# Designing a minibinder for an InsH transposase domain

The target is a transposase InsH N-terminal domain-containing protein from Bacillota, and the sequence used may be just one domain of it. Its binding site is a largely helical surface where aliphatic and aromatic side chains mix with polar ones.

Target sequence: MYVKKDREAQRQMKIICIEELVPHDHLLRLIDQSIHFDFIYDEVKGLYSELEWGKPGIDPVSLFKIVFIQHLYGIRSMRQTIKDIEVNMAYRWFIGYDLGESILTTYV

The starting binder, with 69 residues and two helices facing the target: NKMEKLMNQLSDVSPDYVKQIYETFLKLQAAKKSGGDDAEKRVAEYQAEIKKIIKDNLKPMAKVMEANQ

Modelled complex:
Amino acid sequence: MYVKKDREAQRQMKIICIEELVPHDHLLRLIDQSIHFDFIYDEVKGLYSELEWGKPGIDPVSLFKIVFIQHLYGIRSMRQTIKDIEVNMAYRWFIGYDLGESILTTYV
Amino acid sequence: NKMEKLMNQLSDVSPDYVKQIYETFLKLQAAKKSGGDDAEKRVAEYQAEIKKIIKDNLKPMAKVMEANQ
Repeated sequence: MYVKKDREAQRQMKIICIEELVPHDHLLRLIDQSIHFDFIYDEVKGLYSELEWGKPGIDPVSLFKIVFIQHLYGIRSMRQTIKDIEVNMAYRWFIGYDLGESILTTYV
Repeated sequence: NKMEKLMNQLSDVSPDYVKQIYETFLKLQAAKKSGGDDAEKRVAEYQAEIKKIIKDNLKPMAKVMEANQ
């Protein structure tokens, strides 16, 4: 016995947060629990300022995590990695981007 | 596009350290699962190892960030 999927449900607005969409046993959650990335801010401070010298840069931890995802999953190019992150809620969660937040427009 | 240029420059950084991090992470997870008397100590040692790998490989990335800011 089976229940046929109804694609009309995909058109319904839902109240949901990204924190609820990523299983707690997902590989990226286990990595994030085990590795404390915050020291990266100290290692790269001086490259970012609060708009004193120009536009705000990409969060350096997010940037490291994007590169990390590319090589962890063996993604062919950085361009493809960004495309994959935009449609993958576990990847978005890991790098600290919300649903619908555009990686490419963060610096425009 | 500045973001795309930055990401292309970053993709030239060697990927070998990511493999090293992942392999060390797997050892960390195994230590947690074993639950032995020294599991917490071994987990902390693996965490320090991962931090060192990241630190040792941040310089090329920081240089790219500096050149683009």

All structures and binding effects here are predictions from modelled interfaces, not measurements. Each variant is made from the working design, the best so far, and compared with it. Residues belong to the binder unless identified as the target's.

## Along the two helices

Leu28 rests against target Ser34, and Glu66 against target Leu47. What happens with threonine in place of Leu28 and serine in place of Glu66?

The pair is predicted to be neutral, so the starting design stays. Thr28 only grazes target Ser34, while Ser66 meets target Trp53. Neither original side chain appears essential.

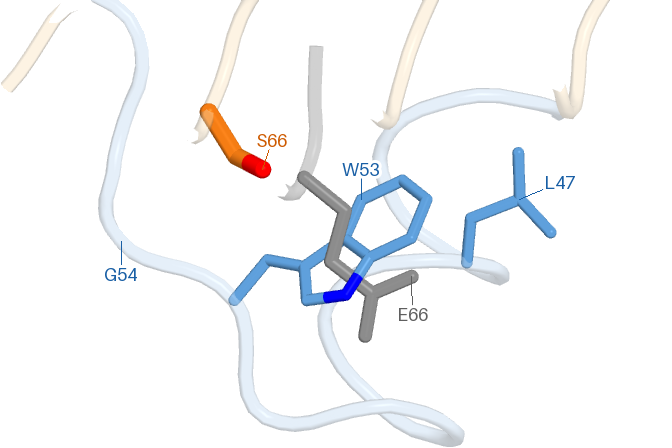
Serine in place of Glu66 near target Leu47 and Trp53, with the old side chain gray, the new one orange and target residues blue. These views use one predicted model apiece and draw its polar contacts as dashes; a bond that most other predictions lack is treated as absent in the text.

Met61 lies against target Phe64. How does asparagine in place of Met61 fare alongside tyrosine in place of Leu28, the neighbor of target Ser34?

Predicted affinity is lower, and the variant is dropped. Tyr28 still meets target Ser34, but Asn61 has no lasting contact, and Gln29 loses its hydrogen bond to that serine. An amide probably suits the aromatic surface poorly, though the tyrosine may share the blame.

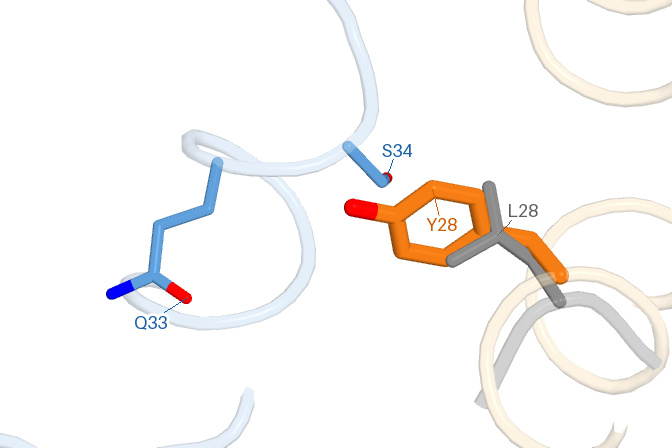
Tyrosine in place of Leu28, beside target Gln33 and Ser34.

Gln47 hydrogen-bonds to the backbone of target Ser34, and Lys55 lies along target Phe39 and Glu43. What follows from threonine in place of Gln47 and isoleucine in place of Lys55?

This variant comes out ahead in the prediction and becomes the working design. Thr47 gives up the hydrogen bond, and Ile55 keeps the lysine's partners. Elsewhere, Met7 gains target Leu104 while Leu10 loses target Leu63. These contacts do not explain the gain, and neither mutation can be credited alone.

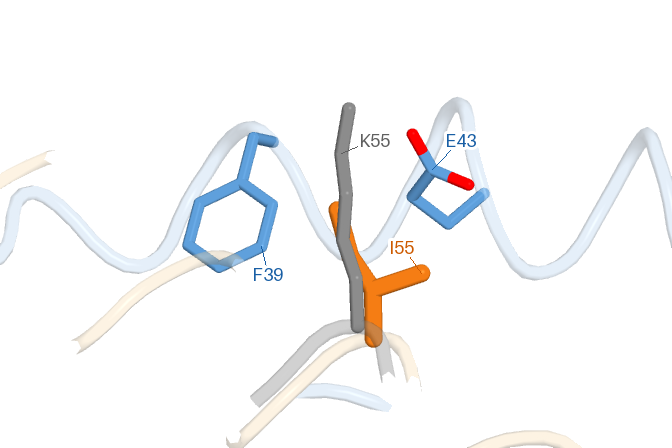
Isoleucine in place of Lys55, with target Phe39 and Glu43.

Phe25 sits among target Leu27, Leu30, Ile31 and Ser34, while Asn57 has no consistent partner. What is the effect of tyrosine in place of Phe25 and leucine in place of Asn57?

The combination is computed to be favorable, and both mutations join the working design. Tyr25 keeps the same neighbors, Leu57 reaches target Phe64, and Met61 adds target Val67. Better coverage of this hydrophobic patch is a plausible cause, although the tyrosine could also contribute.

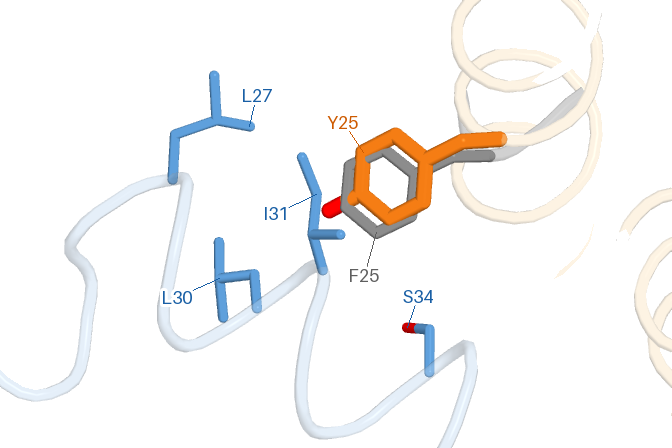
Tyrosine in place of Phe25, among target Leu27, Leu30, Ile31 and Ser34.

Asn8 brushes target Met78, and Ser14 lightly touches target Val67 and His71. What comes of leucine in place of Asn8 and tyrosine in place of Ser14?

Predicted affinity is far lower, and neither is kept. The new side chains find no stable partners, and nearby Ser11 loses a hydrogen bond to target His71. The added bulk may disturb this polar contact, a cost that new packing elsewhere apparently cannot repay.

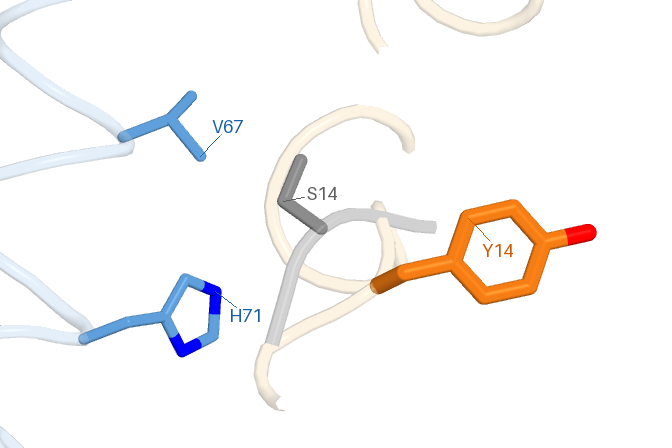
Tyrosine in place of Ser14, near target Val67 and His71.

## Around target Ser34 and Phe39

Tyr25 covers target Leu27, Leu30, Ile31 and Ser34, and Lys51 leans on target Phe39. How does the design respond to methionine in place of Tyr25 and tyrosine in place of Lys51?

The prediction hardly moves, and the working design stands. Met25 trades target Leu27 for Ile35, while Tyr51 stays on target Phe39. Both positions seem able to supply nonpolar surface from either a ring or a flexible chain.

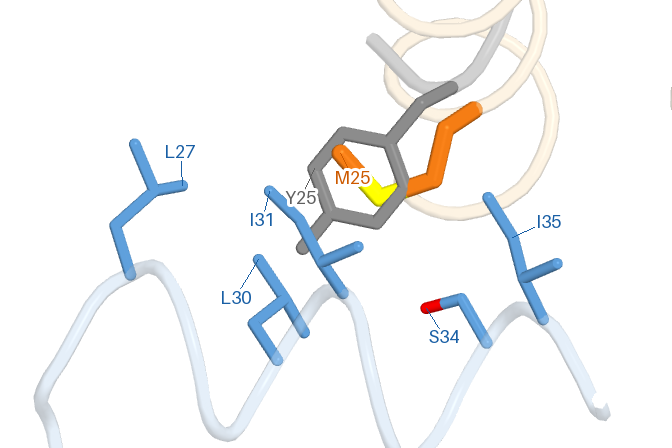
Methionine in place of Tyr25, with target Leu27, Leu30, Ile31, Ser34 and Ile35.

Leu28 now only skims target Ser34, whereas Ile54 nestles among target Phe37, Phe39, Ile40 and Phe64. What about methionine in place of Leu28 and threonine in place of Ile54?

The variant comes out level in the prediction and is not adopted. Met28 settles against target Ser34, and Thr54 keeps the old partners except target Phe37. Threonine branches like isoleucine, which may preserve enough of the fit.

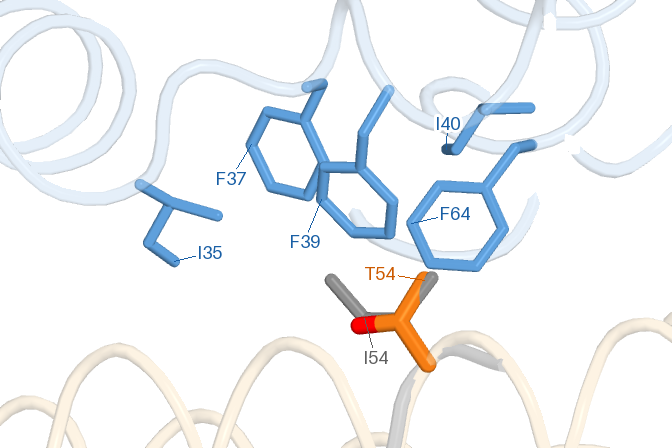
Threonine in place of Ile54, among target Phe37, Phe39, Ile40 and Phe64.

Ser11 hydrogen-bonds to target Gln70 and His71. What results from glycine in place of Ser11, together with tryptophan in place of Ile54 in the target's phenylalanine cluster?

The pair is predicted to be deleterious and is discarded. Gly11 retains only the backbone hydrogen bond to target His71, although Ser14 gains a bond to that histidine. Trp54 and Leu58 both lose target Ile40. The missing hydroxyl, the bulky indole or both could be responsible.

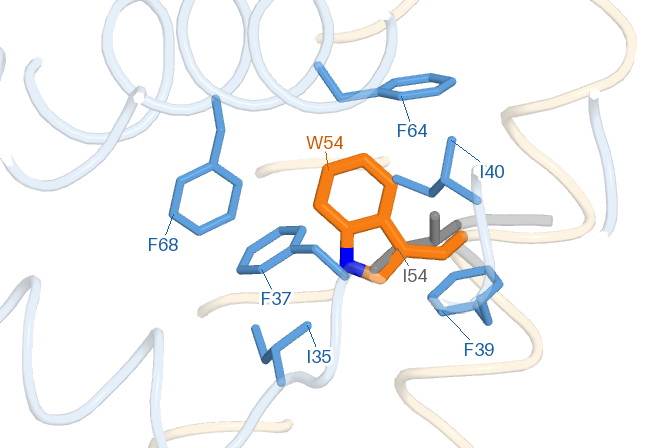
Tryptophan in place of Ile54, with target Phe37, Phe39, Ile40, Phe64 and Phe68.

## From target Phe64 to Tyr48

Gln29 hydrogen-bonds to target Ser34, and Leu57 touches target Phe64. Where do asparagine in place of Gln29 and tryptophan in place of Leu57 leave the design?

Predicted affinity is about the same, so neither is carried forward. Asn29 disengages, but Lys32 takes up a bond to target Ser34. Trp57 spreads over target Phe64, Val67 and Phe68, while Ile54, Ile55 and Leu58 lose contacts. The larger ring may gain surface at its neighbors' expense.

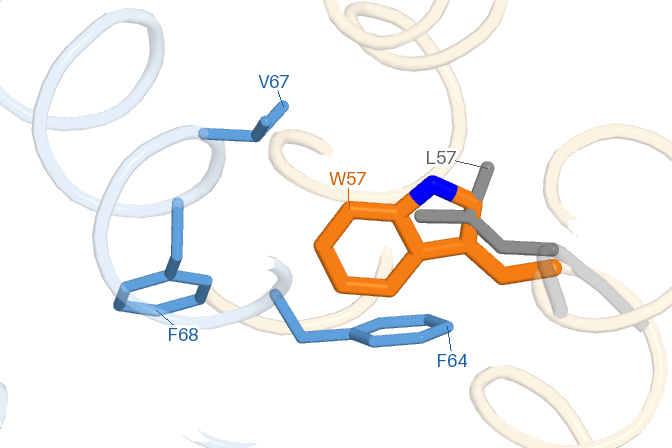
Tryptophan in place of Leu57, beside target Phe64, Val67 and Phe68.

Val18 contacts target Phe68 and His71, while Met65 now contacts target Tyr48, Trp53 and Leu63. What do threonine in place of Val18 and phenylalanine in place of Met65 do?

Together they are computed to be neutral and are left behind. Thr18, similar in shape to valine, keeps its partners. Phe65 holds target Tyr48 and Leu63 without Trp53, which appears to be enough hydrophobic contact.

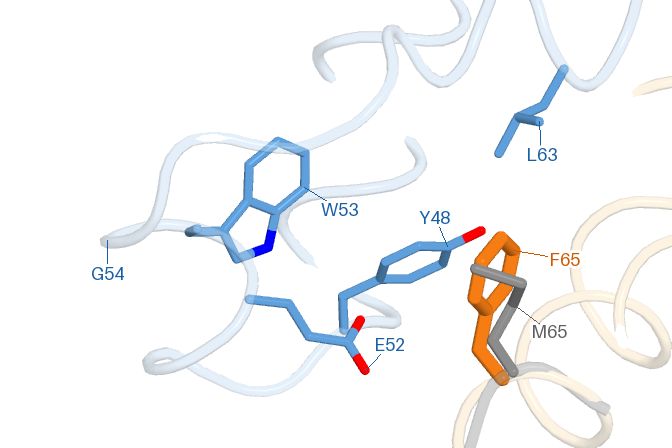
Phenylalanine in place of Met65, near target Tyr48, Trp53 and Leu63.

Ile55 lies on target Phe39 and Glu43, and Ala62 on target Tyr48. What happens with lysine in place of Ile55 and valine in place of Ala62?

The prediction is essentially unchanged, and the working design is retained. Lys55 keeps both partners and adds a salt bridge to target Glu43, while Val62 switches to target Leu47. The charge pair may offer little once the cost of shedding water is paid, and isoleucine does not seem indispensable here.

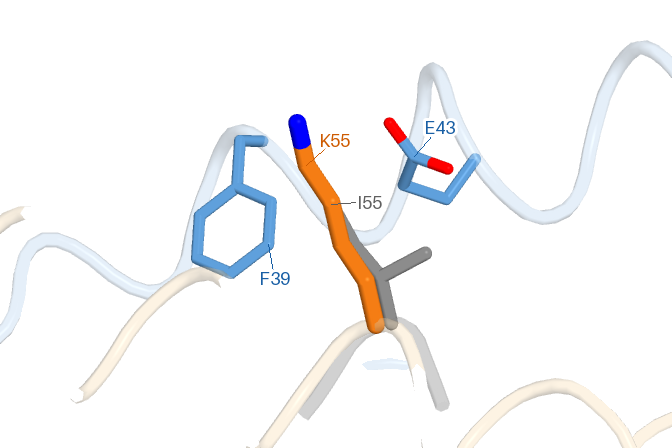
Lysine in place of Ile55, with target Phe39 and Glu43.

Asn1 grazes target Val108, and Met61 spans target Phe64 and Val67. How does a variant with leucine in place of Asn1 and serine in place of Met61 compare?

It comes out behind in the prediction and is dropped. Neither new residue holds on to the target, and Met65 loses target Trp53. Both polar replacements of Met61 have now accompanied a decline, suggesting a need for hydrophobic character, although neither was tested alone.

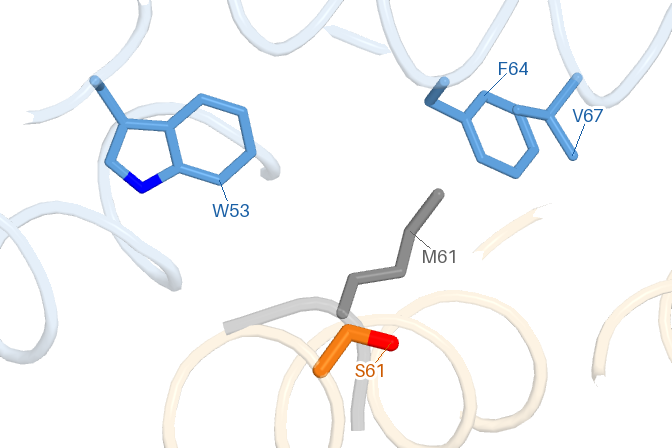
Serine in place of Met61, near target Trp53, Phe64 and Val67.

Leu28 has slight contact with target Ser34, and Met65 sits against target Tyr48, Trp53 and Leu63. What follows from tyrosine in place of Leu28 and asparagine in place of Met65?

The pair is computed to be strongly unfavorable and is rejected. The binder shifts on the target, with Tyr28 meeting target Leu30 and Asn65 hydrogen-bonding to the backbone of target Glu43 and Leu47. Ser11 loses a bond to target His71. Removing a hydrophobic anchor may allow the shift, but Tyr28, also present in an earlier losing variant, remains suspect.

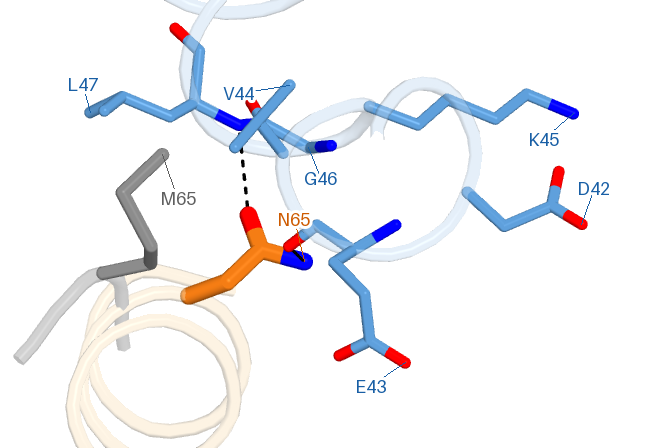
Asparagine in place of Met65 near target Glu43 and Leu47, with the old binder laid onto the new pose.

## The binder's amino terminus and the central surface

Glu4 forms a salt bridge with target Arg79, and Asn1 just reaches target Val108. What is the effect of methionine in place of Asn1 and aspartate in place of Glu4?

These mutations are predicted to be neutral and are not kept. Met1 only brushes target Lys55, and Asp4 preserves the salt bridge. Either acid seems long enough to reach the flexible arginine.

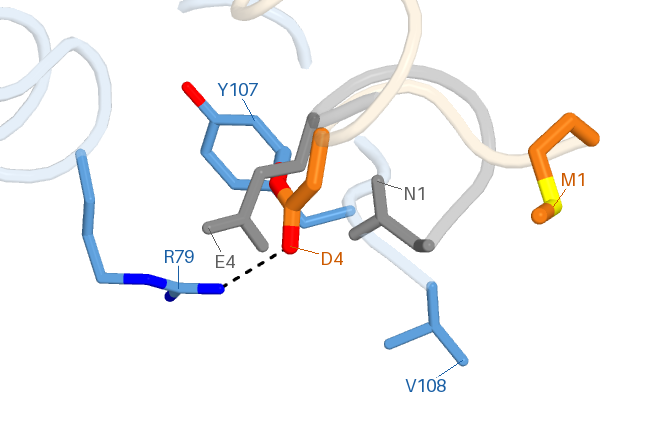
Aspartate in place of Glu4 and methionine in place of Asn1, with target Arg79, Tyr107 and Val108.

Gln29 bonds to target Ser34, while Met61 covers target Phe64 and Val67. What comes of serine in place of Gln29 and leucine in place of Met61?

Predicted affinity holds steady, as does the working design. Ser29 loses contact, and Lys32 again supplies a bond to target Ser34. Leu61 scarcely reaches target Phe64, so nonpolar character may matter more here than methionine's exact contacts.

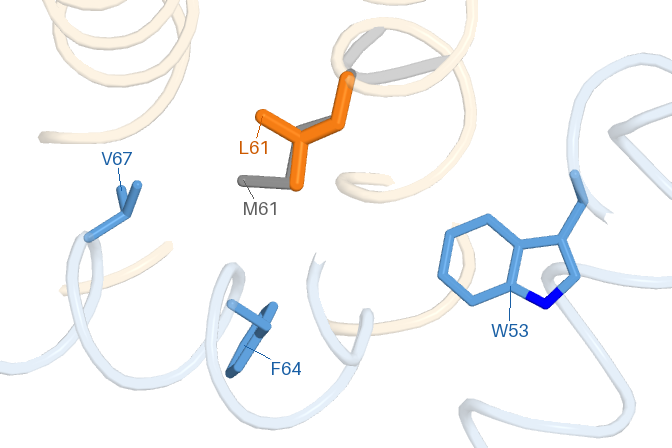
Leucine in place of Met61, near target Trp53, Phe64 and Val67.

Ser11 makes hydrogen bonds to target Gln70 and His71, and Ile21 rests on target Phe68. How do asparagine in place of Ser11 and arginine in place of Ile21 fare?

The variant falls far behind in the prediction and is discarded. Its placement on the target is too uncertain for new contacts to be assigned. Asparagine may not fit where serine does, or arginine may bring a charge into hydrophobic surroundings, but both explanations are tentative.

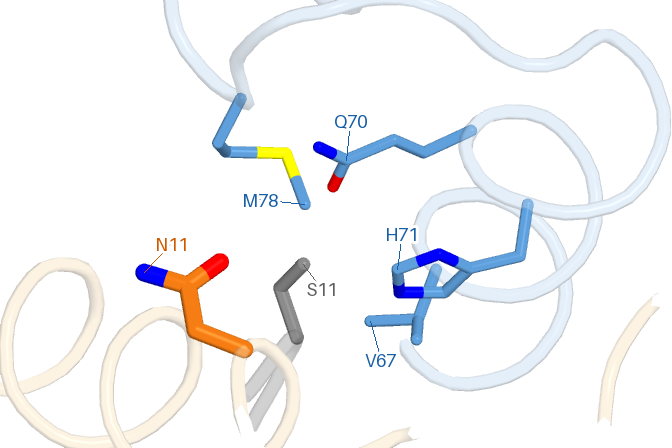
Asparagine in place of Ser11 near target Gln70 and His71, with the variant laid onto the earlier design's pose.

## The flanks of the interface

Lys51 lies across target Phe39, and Ala62 touches target Tyr48. What results from arginine in place of Lys51 and valine in place of Ala62?

The computed effect is neutral, and neither is adopted. Arg51 stays on target Phe39, and Val62 meets target Leu47 and Tyr48. Arginine probably packs much as lysine does, and the valine's extra contact brings no evident reward.

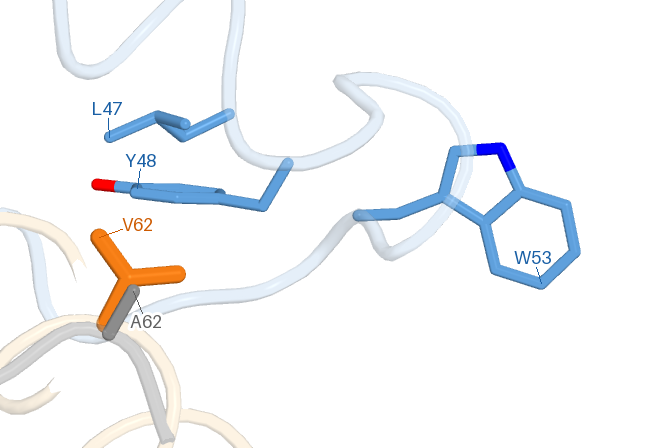
Valine in place of Ala62, with target Leu47, Tyr48 and Trp53.

Met3 contacts target Ile58, Tyr107 and Val108, and Tyr25 contacts target Leu27, Leu30, Ile31 and Ser34. What about isoleucine in place of Met3 and phenylalanine in place of Tyr25?

The prediction is about even, leaving the working design intact. Ile3 lies against target Leu104 and Tyr107, and Phe25 keeps the tyrosine's partners. The hydroxyl appears dispensable, which hints, without proving, that Leu57 mattered more in the earlier gain.

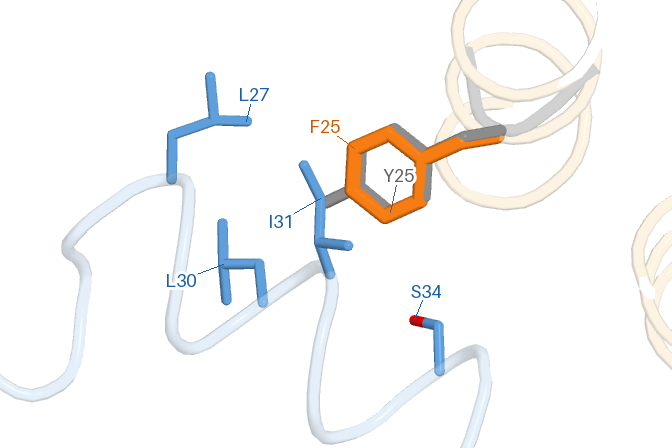
Phenylalanine in place of Tyr25, among target Leu27, Leu30, Ile31 and Ser34.

Tyr22 bridges target Leu27 and Leu72, and Met65 meets target Tyr48, Trp53 and Leu63. What happens with phenylalanine in place of Tyr22 and isoleucine in place of Met65?

Predicted affinity is little changed, and the variant is set aside. Phe22 adds target Ile31, while Ile65 retains only target Trp53. Both positions seem tolerant of another hydrophobic shape, though a gain at one could mask a loss at the other.

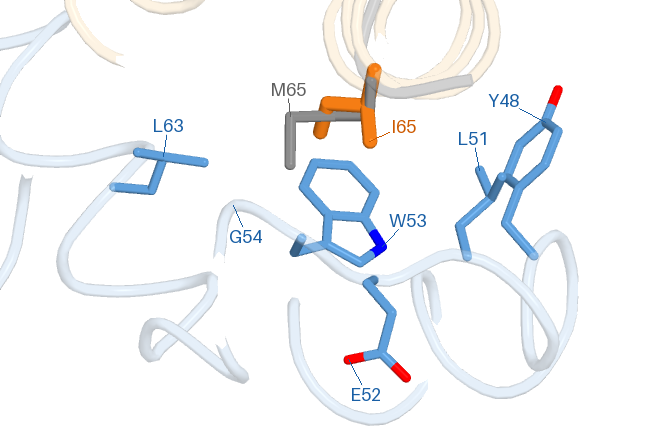
Isoleucine in place of Met65, near target Tyr48, Trp53 and Leu63.

## The whole interface

The best design carries tyrosine in place of Phe25, threonine in place of Gln47, isoleucine in place of Lys55 and leucine in place of Asn57. Its predicted affinity is far higher than that of the starting binder, and its interface is modelled with confidence.

Final sequence: NKMEKLMNQLSDVSPDYVKQIYETYLKLQAAKKSGGDDAEKRVAEYTAEIKKIIIDLLKPMAKVMEANQ

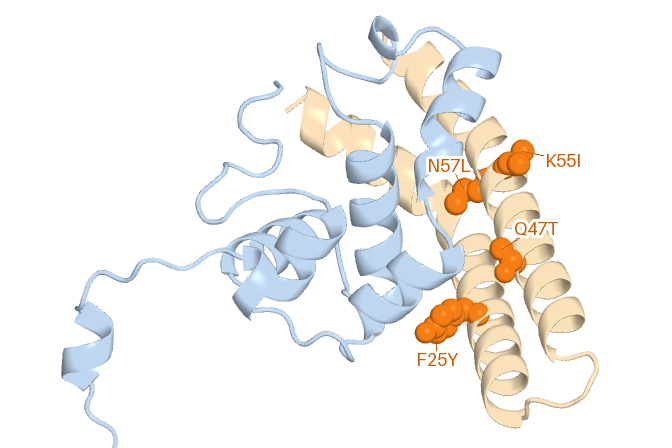
The final complex, with the target pale blue, the binder pale orange and side chains that differ from the start as orange spheres.

The predictions favor a continuous hydrophobic face on the second helix. Ile54, Leu57 and Met61 gather around target Phe64, Leu58 meets target Ile40, and Met65 reaches target Tyr48, Trp53 and Leu63. Medium-sized nonpolar side chains suit this face, with leucine tolerated at 61, phenylalanine or isoleucine at 65, and even threonine at 54.

On the first helix, they favor keeping the small, hydrogen-bonding Ser11 beside target Gln70 and His71, nonpolar Ile21 on target Phe68, and large hydrophobic residues at 22 and 25. Met3 and Met7 extend the packing, and either acid at 4 pairs with target Arg79. Positions 29, 51, 55 and 62 appear more permissive.

Because mutations came in pairs, the cautions are inferences. The predictions disfavor variants with small polar residues at 61 or 65, tryptophan at 54, tyrosine at 28, added bulk at 8 and 14, arginine at 21, or glycine or asparagine at 11. Overall, they favor covering the target's aromatic surface without crowding it, while leaving the hydrogen bonds to target His71 undisturbed.